Design review: an 85-residue minibinder against a DUF4183 domain-containing protein

Target, DUF4183 domain-containing protein: MAYVKDYDLYIRQKVGPSLPGTGLGNVTLEILGGADGINKIFQLSAPANFLQLYKNGLFMTPGPDYDYVFDGSTITFNEPPGAGAVITALCWRV
Starting binder design: GYLEVLFNAKRSKRRHIRAMKFAAELANRMGFAIEPEQLPDGNLILRAAPASPALERYVDEFRRRFVAFVHDNGIPYRQLSEDDD

Backbone model:
Amino acid sequence: MAYVKDYDLYIRQKVGPSLPGTGLGNVTLEILGGADGINKIFQLSAPANFLQLYKNGLFMTPGPDYDYVFDGSTITFNEPPGAGAVITALCWRV
Amino acid sequence: GYLEVLFNAKRSKRRHIRAMKFAAELANRMGFAIEPEQLPDGNLILRAAPASPALERYVDEFRRRFVAFVHDNGIPYRQLSEDDD
């Protein structure tokens, strides 16, 4: 599978059975407060099965060797976000 | 059936967030479920499927509404045939 980098989105409709019910939930967007250059720990308003995390619009990579770890409720950055950073969480919940 | 959307990690995250938010809102209105898949290369795949068999006939409508939003908001996109990889 090779996608040309000229587009933001590649959209495809698939025929066949729907996916398993692992994604049967709402998707919500949260802006998380508490970025002060010291605090590494941020909480979601409710547990989530999956999230995409952005700092000032930049995609953050999960993992202990990357930007943050996530346990389903708590986001722990490996480096504290700078004061005034806008932390955006796009959350999937079943 | 279902809709599959690849979000190109080398492109605008702000446009991606806007499109994802709309997909979530549309899924809620139409009774669809969304499943994300984070790929190792940084790209994200978002899959939207009807939450019940009675809604299978609306997959094409979901696609049309999502594409219209993406187009109207100036988000660069390409539609692929089901056989493209």

Every structure and every outcome described here was computed by a prediction model; no binding was measured.

1. V5→E, in the binder's first strand, was predicted to weaken binding relative to the parent sequence, which at this point was the starting design. V5 had rested against L9 and I11 of the target, two greasy side chains on one of its strands. The model could not place E5 with confidence, so no replacement contacts can be read. A likely reason is that a charged side chain is poorly suited to a greasy patch that valine matches well. The parent sequence was kept.

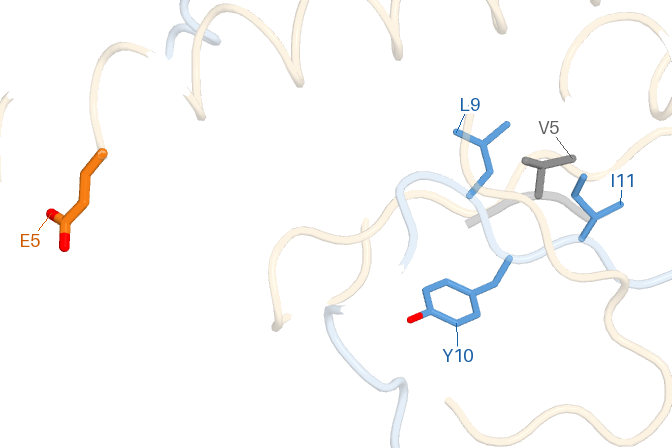
V5→E laid onto the parent pose, with the old side chain in gray, the new one in orange and target residues L9, Y10 and I11 in blue. In every panel, a dashed line is a polar contact in that particular model; the text goes by what most predictions agree on, which may be fewer bonds.

2. R78→K, in the binder's last strand, was predicted to be tolerated, ranking level with the parent sequence. Both side chains lay against target residues Y7 and Y10, and the backbone at position 78 kept its hydrogen bonds with the backbone of target L9 and I11. Lysine retains arginine's positive charge and much of its length, which probably explains why so little changed. With no gain in rank, R78 stayed.

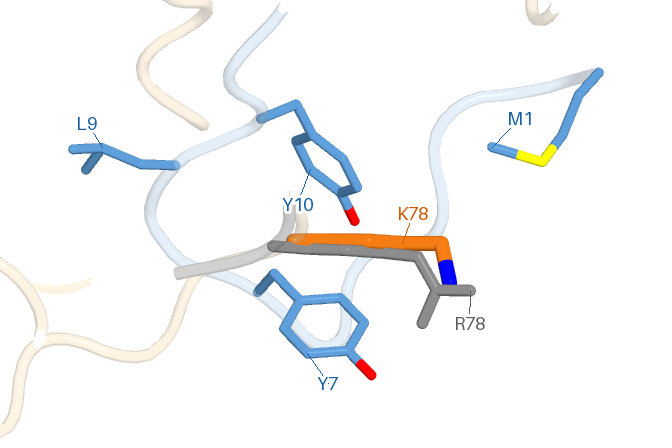
R78→K beside target residues M1, Y7, L9 and Y10.

3. K13→L, near the start of the binder's first helix, was predicted to improve binding, and it was carried into the parent sequence. K13 had lain against the target's F59. L13 turned instead to Y54 and G57 of the target, while the binder's M20, further along the helix, gained contact with target W92. The inference is that an uncharged, greasy side chain is better suited than lysine to this partly aromatic surface.

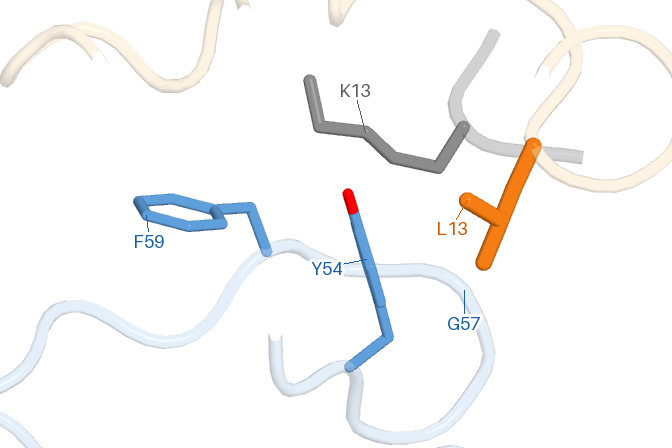
K13→L beside target residues Y54, G57 and F59.

4. E4→P and Q38→N, made together in the binder's first and second strands, were predicted to be severely damaging. E4 had paired backbone to backbone with the target's R12, and Q38 had rested on the target's F50 and F59. Neither new residue could be placed confidently, so both sets of contacts disappeared from view. Proline lacks a backbone N–H and generally fits badly into paired strands, which may have contributed, but the two substitutions were not separated. The parent sequence was unchanged.

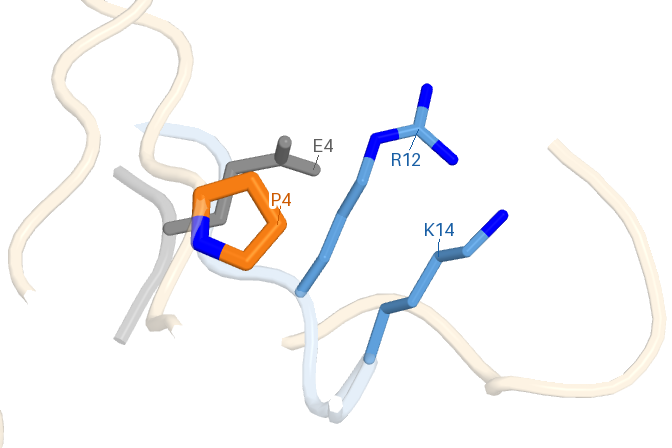
E4→P, one of the two substitutions in this step, beside target residues R12 and K14.

5. E82→F, in the loop near the binder's C-terminal end, left predicted binding about the same as in the parent sequence. E82 had made contact with the target's V15. F82 shifted toward target R12 and K14 but only skimmed them. Neither residue was deeply engaged, which may be why exchanging a charged side chain for a large aromatic one mattered so little. E82 was retained.

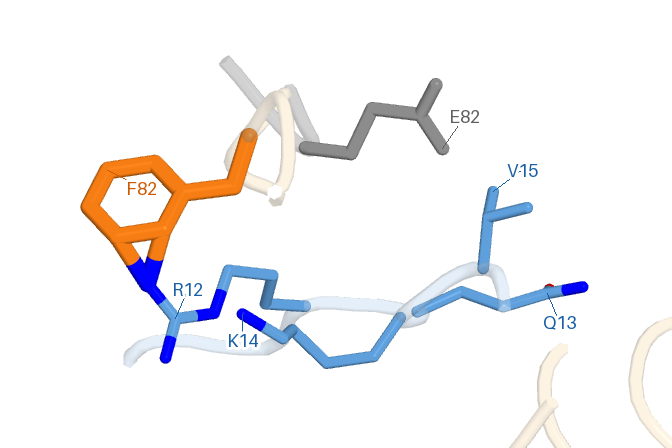
E82→F beside target residues R12, Q13, K14 and V15.

6. M20→Y, in the middle of the binder's first helix, ranked lower than the parent sequence and was not kept. The contacts do not explain this. M20 had rested on the target's L90 and W92; Y20 still reached both and added a hydrogen bond to target Q52. On paper that is a gain, so the predicted loss must come from something the contacts do not show.

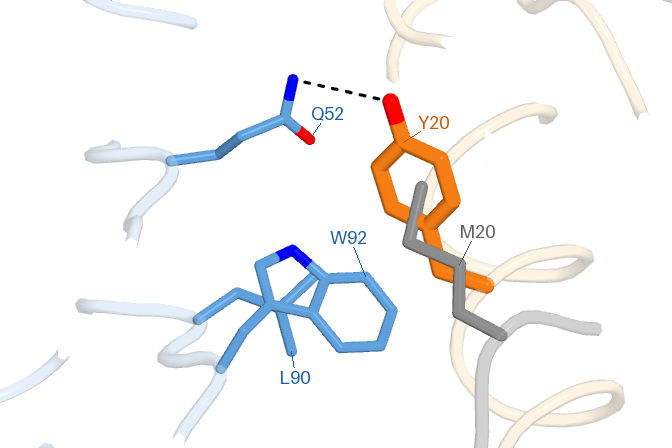
M20→Y beside target residues Q52, L90 and W92.

7. L3→V and Q38→E, a pair in the binder's first and second strands, were together predicted to impair binding. L3 had been well settled on I11 and Q13 of the target, whereas V3 made only light contact with I11, R12 and Q13. Q38 had lain on target F50 and F59; E38 left them for a glancing approach to L51, Q52 and P62. Elsewhere, the binder's D85 gained a salt bridge with target R12, and its G1 gained a backbone hydrogen bond to target S18, but R11 lost contact with target D6 and M20 lost contact with target W92. Valine's smaller size could account for the weaker contact at position 3, though the pair cannot show which substitution did the harm. The parent sequence stood.

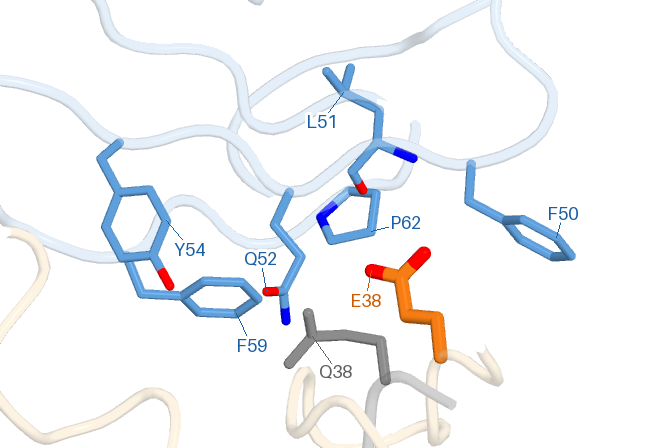
Q38→E, one of the two substitutions in this step, beside target residues F50, L51, Q52, Y54, F59 and P62.

8. R15→Q, on the binder's first helix, was predicted to weaken binding. R15 had formed a salt bridge with the target's D8, and Q15 only grazed that residue. Nearby, the binder's H16 also lost its hydrogen bond and contact with D8, and R11 lost contact with target D6. Glutamine is polar but uncharged, so the most likely cost is the loss of a positive charge facing an acidic residue. R15 remained in the parent sequence.

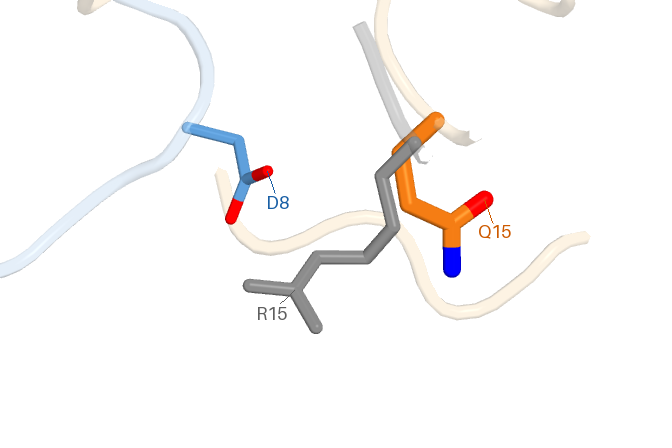
R15→Q beside target residue D8.

9. D84→S and D85→E, neighbors in the binder's C-terminal tail, were jointly predicted to be neutral. D84 had made a backbone hydrogen bond to the target's R12, and S84 showed no lasting contact. D85 had no steady partner on the target, and E85 merely brushed V15. The tail seems to contribute little here, although a pair of changes could also conceal small opposing effects. Neither was carried forward.

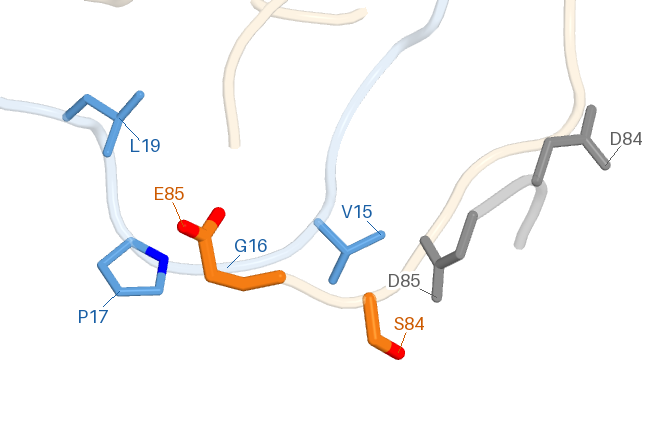
D84→S and D85→E, with the old binder laid onto the new pose, beside target residues V15, G16, P17 and L19.

10. A33→D and L44→V, in the binder's second and third strands, were together predicted to be advantageous, and both entered the parent sequence. A33 had only skimmed the target's G23, while D33 settled against it. L44 had rested on target Q52, and the smaller V44 touched it only lightly. The binder's Y2 gained contact with target S18, as E56 lost its hydrogen bond to the same residue. The firmer contact at position 33 is a plausible source of the gain, but neither substitution was tested alone, so the credit belongs to the pair.

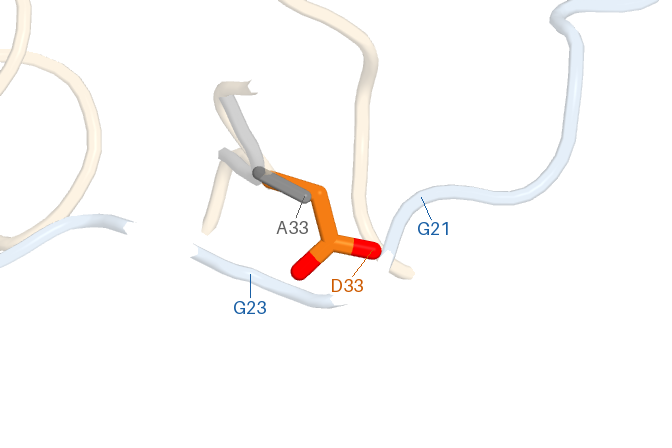
A33→D, one of the two substitutions in this step, beside target residues G21 and G23.

11. R78→K, tried again now that the parent sequence had changed, was once more predicted to be tolerated, with no clear shift in rank. K78 kept the side-chain contacts with target Y7 and Y10 and the backbone pairing with target L9 and I11. As before, the shared positive charge is the simplest explanation. R78 was kept.

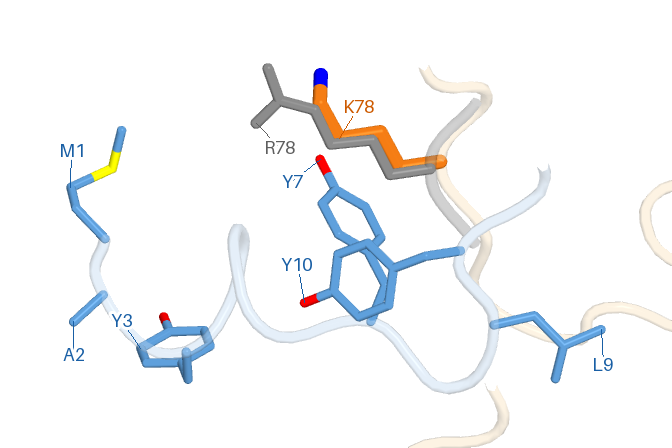
R78→K in the updated parent sequence, beside target residues M1, A2, Y3, Y7, L9 and Y10.

12. Q79→F, next along the same binder strand, ranked about level with the parent sequence. Q79 had made only slight contact with the target's I11, and F79 lay firmly against it, as expected for a greasy side chain. Other contacts disappeared, however: the binder's V67 came away from I11, and the backbone hydrogen bonds from S12 to target D8 and from S81 to target R12 were lost. These losses may have offset the local gain. Q79 stayed.

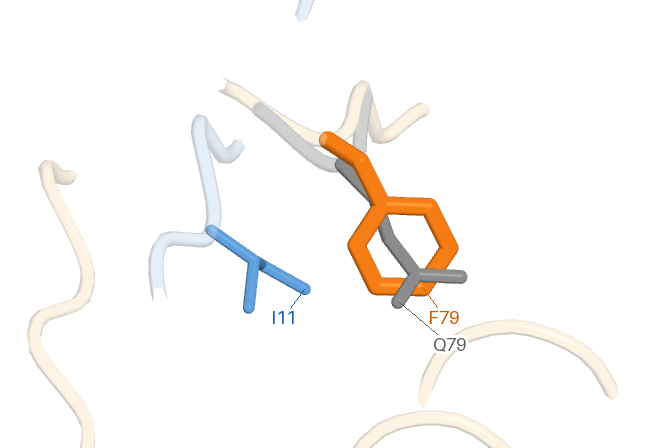
Q79→F beside target residue I11.

13. R11→L, in the loop leading into the binder's first helix, was predicted to impair binding. The side chain of R11 had made a hydrogen bond to the backbone of target D6 and a salt bridge with target D8, while also touching Y7. L11 kept contact with Y7 and D8 but could offer neither polar interaction. The binder's H16 lost its contacts with D8 as well. Next to two acidic residues, the missing positive charge is the likeliest cause. R11 was retained.

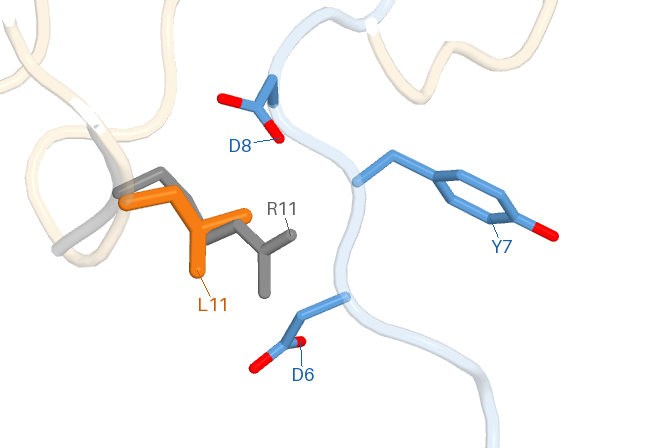
R11→L beside target residues D6, Y7 and D8.

14. E4→R and L46→M, in the binder's first and third strands, were together predicted to weaken binding greatly. R4 kept the backbone pairing with the target's R12, but placed a second positive charge close to it. L46 had rested on target W92, and M46 found no steady contact. Repulsion between like charges at position 4 is a reasonable suspect, yet the lost contact at position 46 may also have counted. The parent sequence was unchanged.

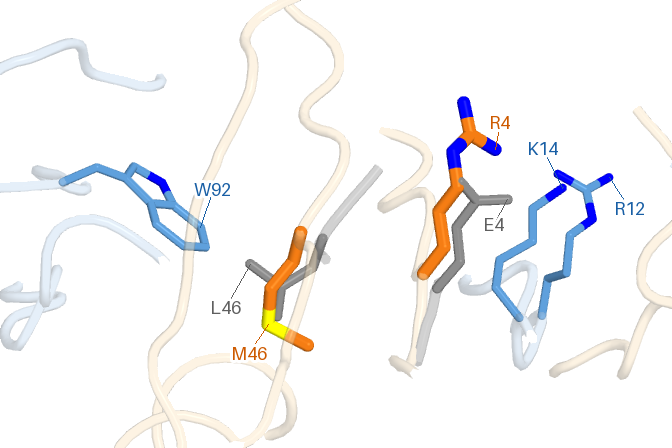
E4→R and L46→M beside target residues R12, K14 and W92.

15. E4→M and V59→R, in the binder's first strand and second helix, were also predicted to be highly damaging as a pair. E4 had again been paired with the backbone of target R12, and V59 had lain against target Q13. Neither M4 nor R59 was placed with confidence. Methionine carries no negative charge to set against R12, which may be part of the cost, but the share due to V59→R is unknown. Both original residues stayed.

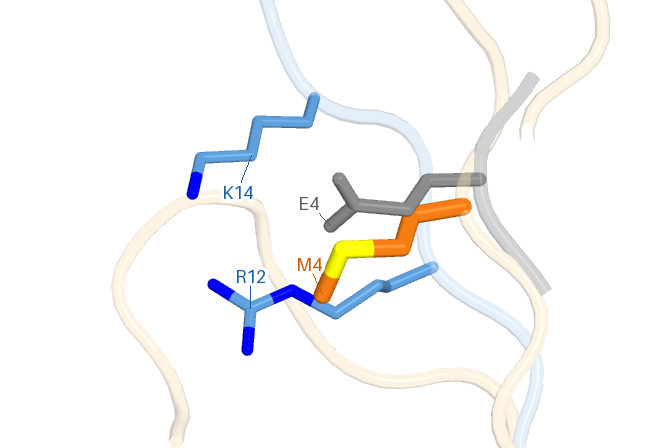
E4→M, one of the two substitutions in this step, beside target residues R12 and K14.

16. I75→T, in the loop before the binder's last strand, ranked lower than the parent sequence. The direct contacts do not explain why: I75 had rested on the target's D8, and T75 touched both D8 and L9. Some interactions elsewhere were lost, including the binder's S12 and H16 hydrogen bonds to D8, while E56 regained one to target S18. Threonine is smaller and more polar than isoleucine, which may matter, but that is a weak inference. I75 was kept.

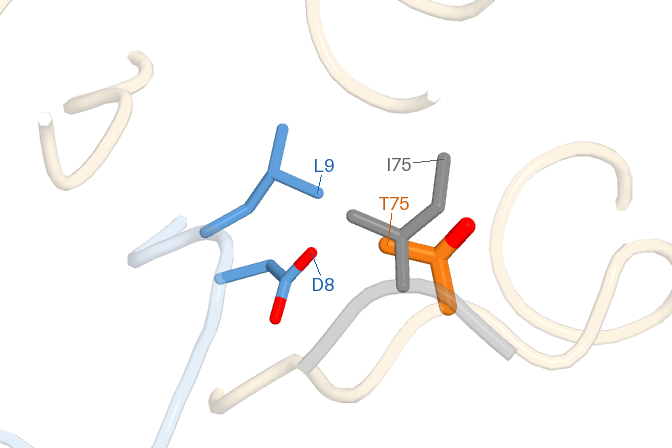
I75→T beside target residues D8 and L9.

17. I17→F, on the binder's first helix, was predicted to strengthen binding by a large margin, and it joined the parent sequence. I17 had touched the target's L29 and L90. F17 kept both and extended to V27 and T28, while the binder's L13 gained contact with target T88 and M20 with target L90. The larger, greasy aromatic ring probably covers more of this mostly nonpolar surface.

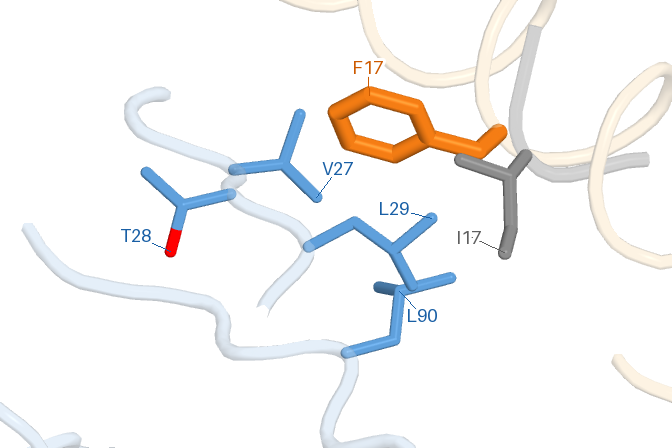
I17→F beside target residues V27, T28, L29 and L90.

18. G1→S, at the binder's N-terminus, made no clear difference to predicted binding. G1 had paired backbone to backbone with the target's G16; S1 only brushed the stretch from Q13 to G16. The binder's K21 also lost contact with target V27, and I34 lost its backbone pairing with target L24. Why these losses carried no visible penalty is not apparent from the contacts. G1 remained.

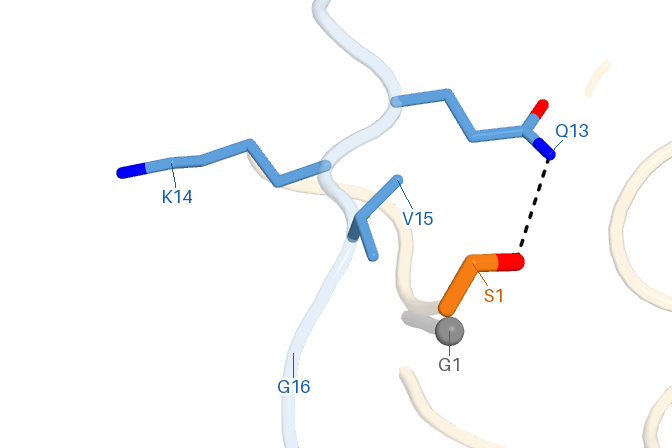
G1→S beside target residues Q13, K14, V15 and G16.

19. A24→Y, further along the binder's first helix, was predicted to improve binding and was taken into the parent sequence. A24 had touched only the target's G25. Y24 reached L24, G25, N26, V27 and W92, and added a hydrogen bond to W92. Some contacts between the binder's S12 and H16 and target D8 were lost, while its G1 and A9 gained backbone hydrogen bonds to target S18 and Y54. The gain plausibly comes from a large aromatic side chain filling space that alanine was too small to use.

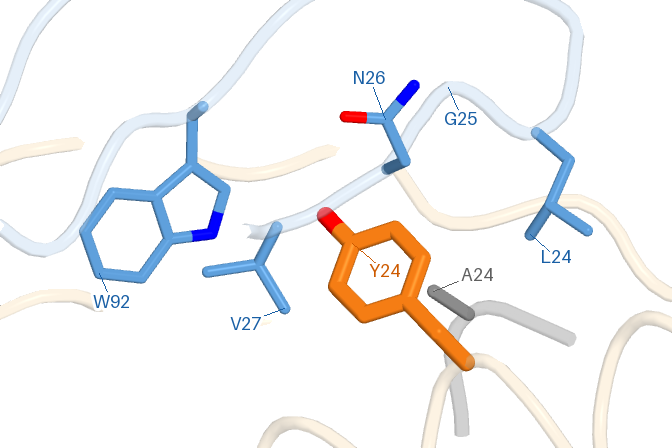
A24→Y beside target residues L24, G25, N26, V27 and W92.

The best design overall carries K13→L, I17→F, A24→Y, A33→D and L44→V, and is predicted to bind far more strongly than the starting design.

Final binder design: GYLEVLFNAKRSLRRHFRAMKFAYELANRMGFDIEPEQLPDGNVILRAAPASPALERYVDEFRRRFVAFVHDNGIPYRQLSEDDD

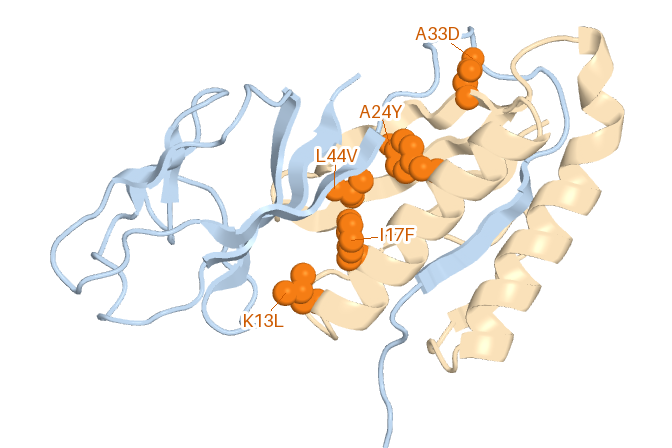
The whole final complex, with the target in pale blue, the binder in pale orange and the side chains that differ from the starting design as orange spheres.

What this target wants from a binder, as far as the predictions show, is a mostly greasy helix face flanked by well-placed charges. On the first helix, they favor leucine at 13, phenylalanine at 17 and tyrosine at 24, facing a surface that includes the target's V27, L29, L90 and W92. Size alone is no guide, since tyrosine at 20 ranked lower than methionine despite making more contacts.

Where the helix begins, the predictions favor arginine at 11 and 15, opposite the target's acidic D6 and D8; losing the charge at either position was costly. In the first strand, position 5 should stay greasy against target L9 and I11, and a charge there should be avoided. Glutamate at 4 looks well matched to target R12. All three replacements fared very badly, but each was accompanied by a second change, so that lesson is strong without being isolated.

The same doubt applies to leucine at 3 and glutamine at 38, which are best left alone until tested singly, and to the favorable pair of aspartate at 33 and valine at 44. Isoleucine at 75 was preferred to threonine for reasons that remain unclear. The predictions leave more freedom at 1, 79 and 82, and at 78 between arginine and lysine. The paired change at 84 and 85 was also neutral. These positions offer room to adjust other properties, but the substitutions tried there brought no clear predicted gain in binding.